Designing a nanobody against an Imm33 domain protein

A tryptophan on a strand offers its broad ring at this site, with an arginine, an aspartate and several small nonpolar side chains nearby. The target is an immunity protein Imm33 domain-containing protein from Actinomycetes, possibly just one domain of it.

Target sequence: MEFIPNAGACLATLNVINRTGVVRWMVRVPSQMPADNGWQIMSHLDTTEYLNDLANWQIVDFNDLCAIEPALIGIWDMPVGSDLQIVRDDRIRIFDTPTGREIPVEAWYVPPDKRA

Starting nanobody: QVQLVESGGGLVQPGGSLRLSCVASGFTFGDSAHSYMGWFRQAPGKEREGLSRINLVIKGLTSYSDSVKGRFTISRDNAKNTVYLQMNSLKPEDTAVYYCARIVAGEYGVDVEYYWGQGTQVTVSS

Nobody has measured binding here; every structure and outcome is a computed prediction. Numbering runs sequentially along each chain rather than by an antibody scheme, and all substitutions are in the binder.

1. Following G109T, how does the binder compare with the starting design? It is predicted to bind far worse. Gly109 in CDR3 makes a backbone hydrogen bond with the target's Gly100, whereas threonine only grazes target Arg24 and Gln85. The binder's Ala33 and Ile58 also come off target Trp25, suggesting that the whole pose shifts. The starting design remains the running best.

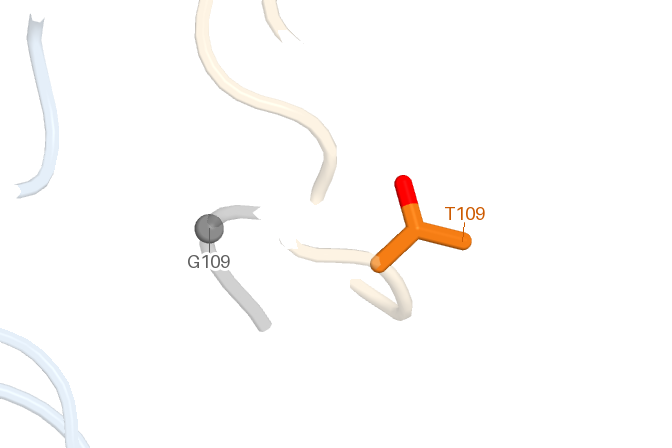
G109T, with the old binder laid onto the new pose, the old side chain gray and the new orange; target residues, blue in other close-ups, are too distant to appear. The close-ups each come from a single predicted structure, whose polar contacts are dashed; only those that persist from model to model count as bonds in the text.

2. Is this binder improved by S32N and K59P? It appears not; predicted binding worsens, and both are dropped. Before and after, these CDR1 and CDR2 positions merely brush the target's Thr48 and Val29. The cost may be indirect, since the binder's Glu107 loses its salt bridge with target Arg24.

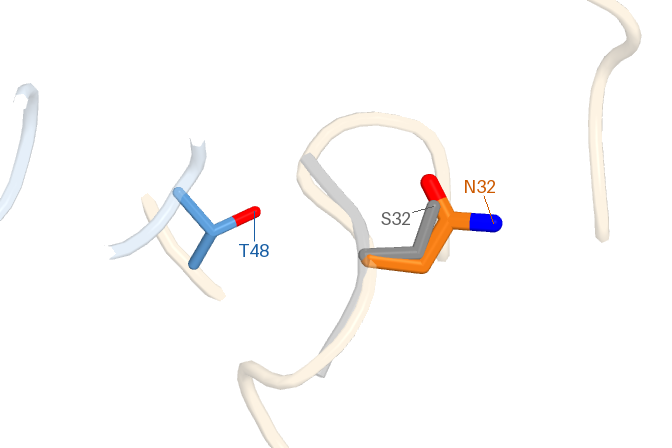
S32N beside the target's Thr48.

3. Does the binder bind better with T62S and Y114W? No, worse in the model, so neither stays. Serine, like Thr62 in CDR2, hardly reaches target Gly81, while tryptophan gives up the faint touch of CDR3's Tyr114 on target Pro98. Such small contact changes leave the decline unexplained.

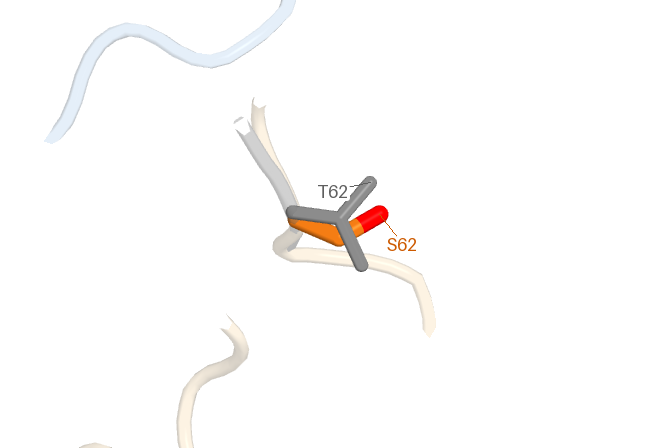
T62S, with no target residue near enough to draw.

4. Is it true, as my colleague thinks, that the H34R and E107G variant binds more poorly than the running best? Yes, the prediction agrees, and the pair is discarded. Arginine keeps the packing of CDR1's His34 against target Trp25 and Thr97 and adds a hydrogen bond to target Gln85. But it brings positive charge near the target's Arg24 just as glycine removes the salt bridge from binder Glu107, plausibly trading attraction for repulsion.

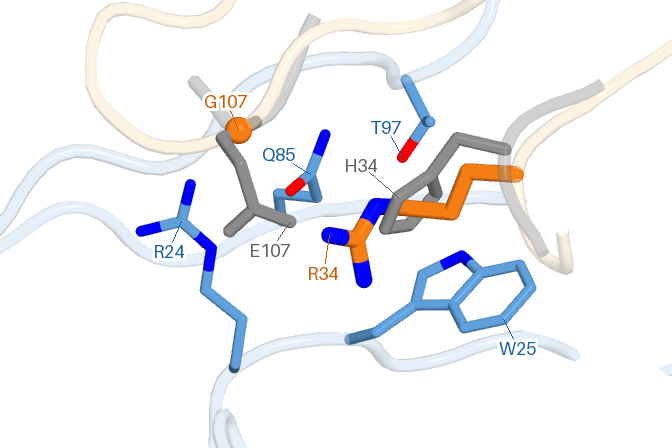
H34R and E107G among the target's Arg24, Trp25, Gln85 and Thr97.

5. Does the R53F and I103Y variant hold onto the target as well as before? No, it is expected to hold far less well and is set aside. The binder's Arg53 in CDR2 rests against target Pro98, which Ile103 in CDR3 just reaches. Two aromatic rings might crowd that spot, but the new pose is too uncertain to interpret.

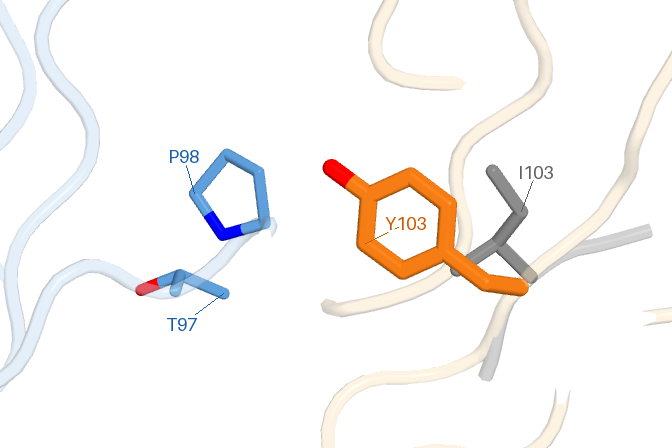
I103Y with the target's Thr97 and Pro98.

6. Any binding penalty from N55H, A105P, G106D and G109T? None; it is a predicted bonus, and all four enter the running best. In CDR3, Pro105 keeps alanine's contact with target Thr97 and may stiffen the loop, while Thr109 exchanges the backbone bond to target Gly100 for one to Arg24. The binder's His55 and Asp106 make only glancing contacts, but its Ile58 moves from target Trp25 to Val27, and its Ile103 settles on target Pro98. G109T hurts alone in round 1, so its effect seems to depend on its companions.

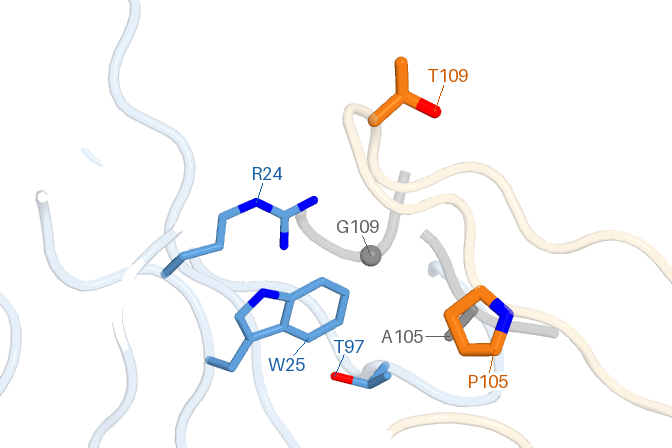
G109T and A105P near target Arg24, Trp25 and Thr97, with the old binder laid onto the new pose.

7. Following Y36S, how does the binder compare with the running best? It is computed to bind better, and the serine is kept. Tyr36 in CDR1 hydrogen-bonds to target Asp83 and lies against Pro98; serine makes no lasting contact. However, the binder's Arg53 now forms a salt bridge with that aspartate, and its His34 hydrogen-bonds to target Trp25. Removing the ring probably lets a charged partner reach the acid.

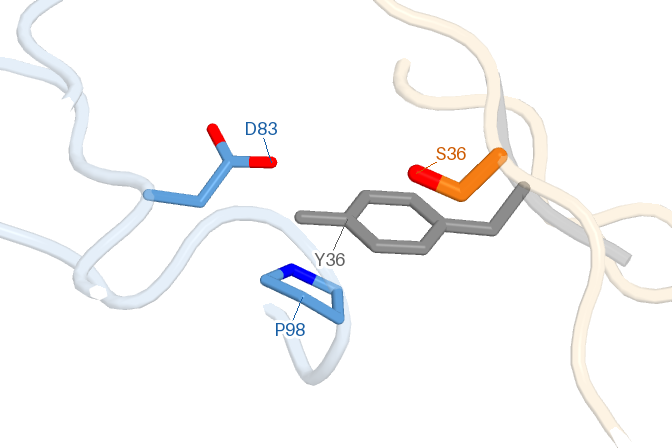
Y36S with the target's Asp83 and Pro98.

8. Is this binder improved by S32H? It appears not; predicted binding hardly changes, and serine stays. Both side chains only skim the target's Thr48, so the larger ring seems to find nothing more to hold.

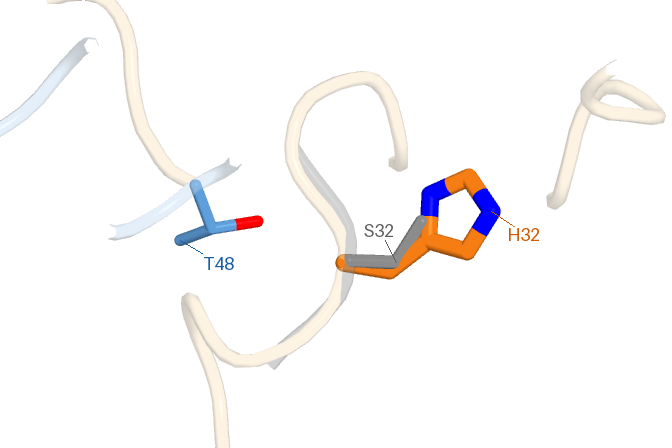
S32H beside the target's Thr48.

9. Does the binder bind better with V104L and V110P? Yes, better in the model, and both CDR3 substitutions are carried forward. Position 104 has no stable target contact either way. Proline retains valine's contact with target Phe95 and adds Val87, a nonpolar patch suited to its ring. The binder's Val57 gains target Thr48 and Leu51, although its Ala33 and Thr109 lose backbone hydrogen bonds. Improved packing may outweigh those losses, but neither substitution is tested alone.

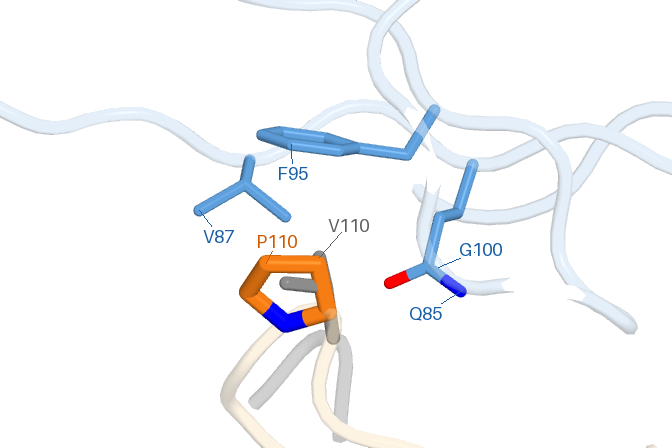
V110P among the target's Gln85, Val87, Phe95 and Gly100.

10. Is my colleague right that the K59P and D111E variant binds more poorly? No, computed binding is comparable, and the running best stands. Proline, like lysine, scarcely meets target Val29, and neither acid at CDR3 position 111 engages the target steadily.

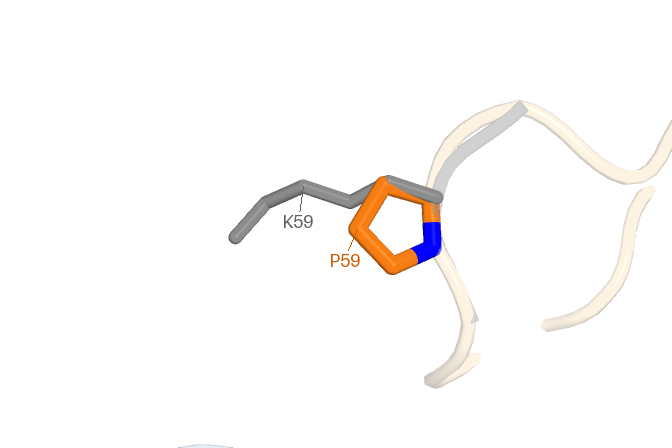
K59P, with no target residue within drawing distance.

11. Does the G60L variant hold on as well as before? Yes, just as well by prediction, though it is not adopted. Gly60 in CDR2 grazes the target's Val29 and Pro30. Leucine also reaches target Gln32, but packs firmly against none of them.

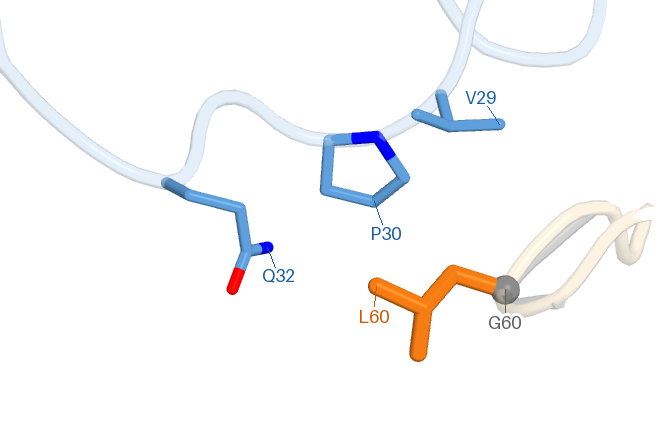
G60L near the target's Val29, Pro30 and Gln32.

12. Any binding penalty from K59F and V112I? Yes, a large predicted one, so both are dropped. Phenylalanine replaces a barely engaged lysine and lies against the target's Leu54 and Trp57. In CDR3, isoleucine keeps valine's contact with target Pro98 but loses Thr99. Either larger side chain could disturb the fit; the contacts alone do not account for so steep a fall.

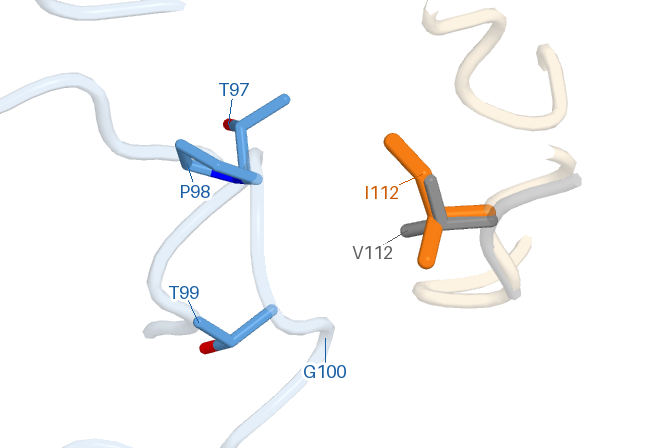
V112I beside the target's Thr97, Pro98, Thr99 and Gly100.

13. Following S32Q, A33N, P105M and P110K, how does the binder compare with the running best? Its modelled binding is far worse, and nothing is kept. In CDR1, Gln32 stays peripheral, while Asn33 gains target Trp25 and a hydrogen bond to the Asp46 backbone. Met105 loses proline's packing against that tryptophan. Lys110 hydrogen-bonds to target Gln85, but leaves Val87 and puts positive charge near Arg24. Repulsion and a looser CDR3 are plausible causes that this round cannot separate.

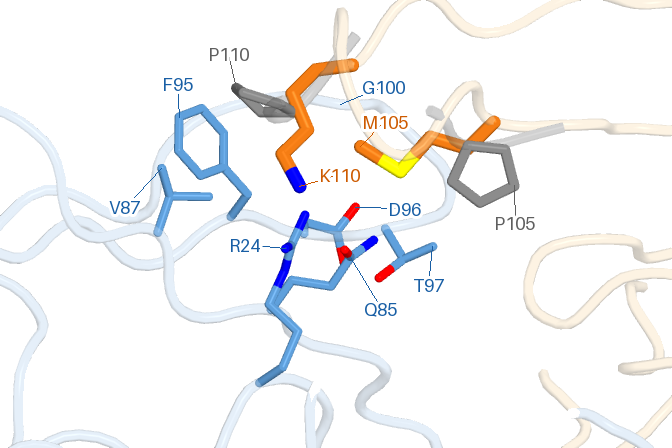
P110K and P105M with target residues including Arg24, Gln85, Val87, Phe95 and Thr97.

14. Is the current binder improved by S32H? It appears not; the prediction is about the same, and serine remains. Histidine now brushes target Trp25 as well as Thr48, apparently too lightly to matter.

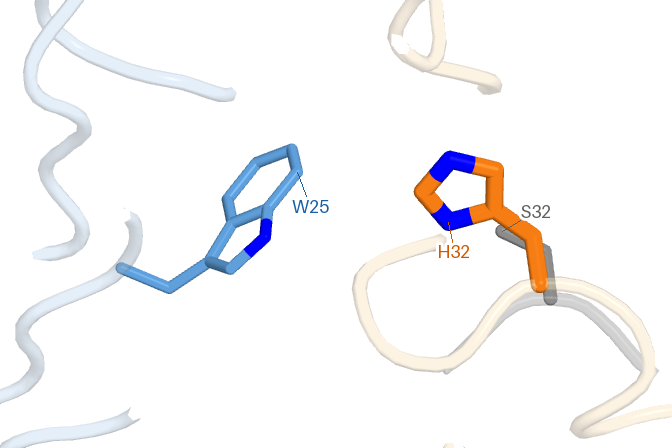
S32H near the target's Trp25.

15. Does the binder bind better with S32N and L61A? No, about the same in the model, so neither is adopted. Position 32 still only skims target Thr48. Alanine gives up the packing of CDR2's Leu61 against target Val27, Val29, Gly81 and Asp83, at surprisingly little cost. A new hydrogen bond from binder Arg53 to the target's Gly81 backbone may compensate.

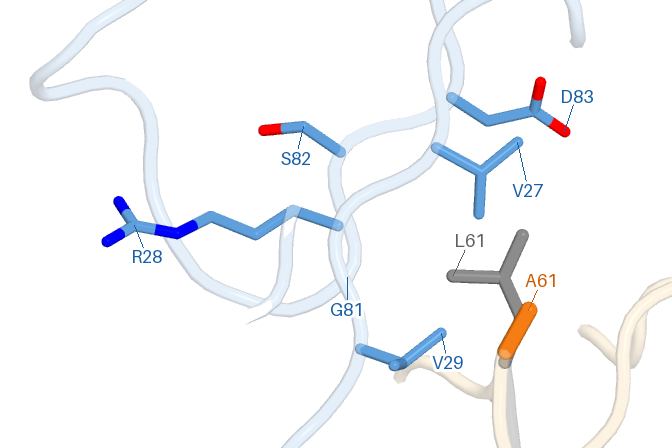
L61A with target residues including Val27, Val29, Gly81 and Asp83.

16. Is it true, as my colleague suspects, that the V57Y, G60M, Y108P and P110L variant binds more poorly? Yes, predicted binding is weaker, and the running best is unchanged. Tyr57 keeps valine's packing and adds hydrogen bonds to target Leu51 and Asn52, Met60 settles on target Pro30, and Leu110 still covers target Val87 and Phe95. Pro108 loses only light contacts, and the backbone bond to target Thr48 shifts along CDR1. These contacts do not explain the loss, though relocating a proline may strain CDR3.

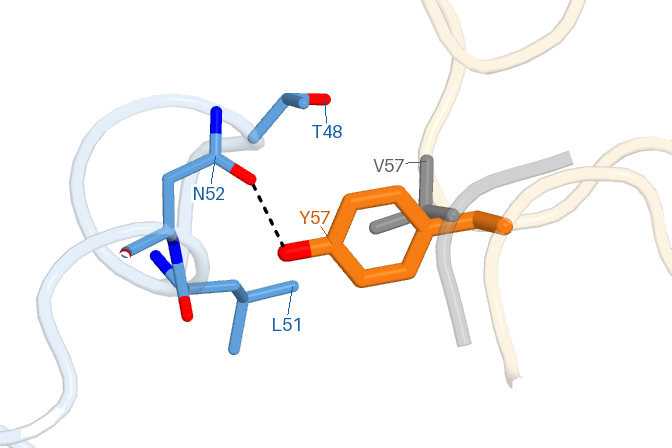
V57Y with the target's Thr48, Leu51 and Asn52.

The best design overall comes from round 9 and carries Y36S, N55H, V104L, A105P, G106D, G109T and V110P. It is predicted to bind far better than the start, with a confidently modelled interface.

Final sequence: QVQLVESGGGLVQPGGSLRLSCVASGFTFGDSAHSSMGWFRQAPGKEREGLSRIHLVIKGLTSYSDSVKGRFTISRDNAKNTVYLQMNSLKPEDTAVYYCARILPDEYTPDVEYYWGQGTQVTVSS

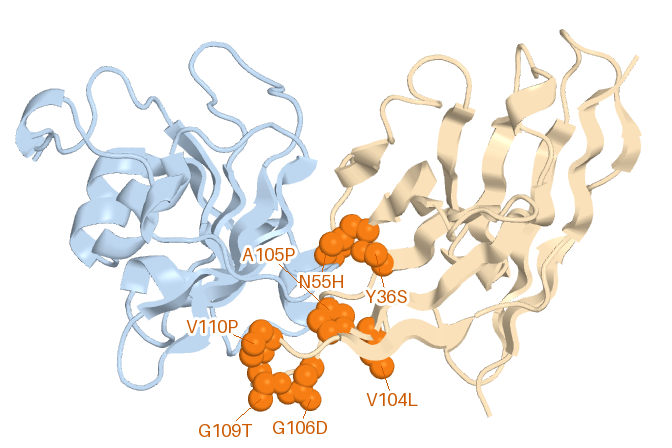
The final complex, with the target pale blue, the binder pale orange and side chains that differ from the start as orange spheres.

What, then, does this target want? The predictions favor compact nonpolar side chains in CDR3: Pro105 against target Trp25 and Thr97, Pro110 against target Val87 and Phe95, and Ile103 and Val112 around target Pro98. In CDR2, Val57 covers the target's Thr48 and Leu51, and Ile58 its Val27 and Met42. The favored polar partners are binder His34 for target Trp25 and binder Arg53 for target Asp83, with a small residue at binder position 36 apparently making room. The binder's backbone supplies hydrogen bonds to target Arg24 and Thr48.

Binder positions 32 and 60 tolerate some change without predicted gain. The predictions argue against positive charge near target Arg24, aromatic rings at binder positions 53 and 103 together, and replacing the CDR3 prolines, although each warning rests on substitutions made in combination.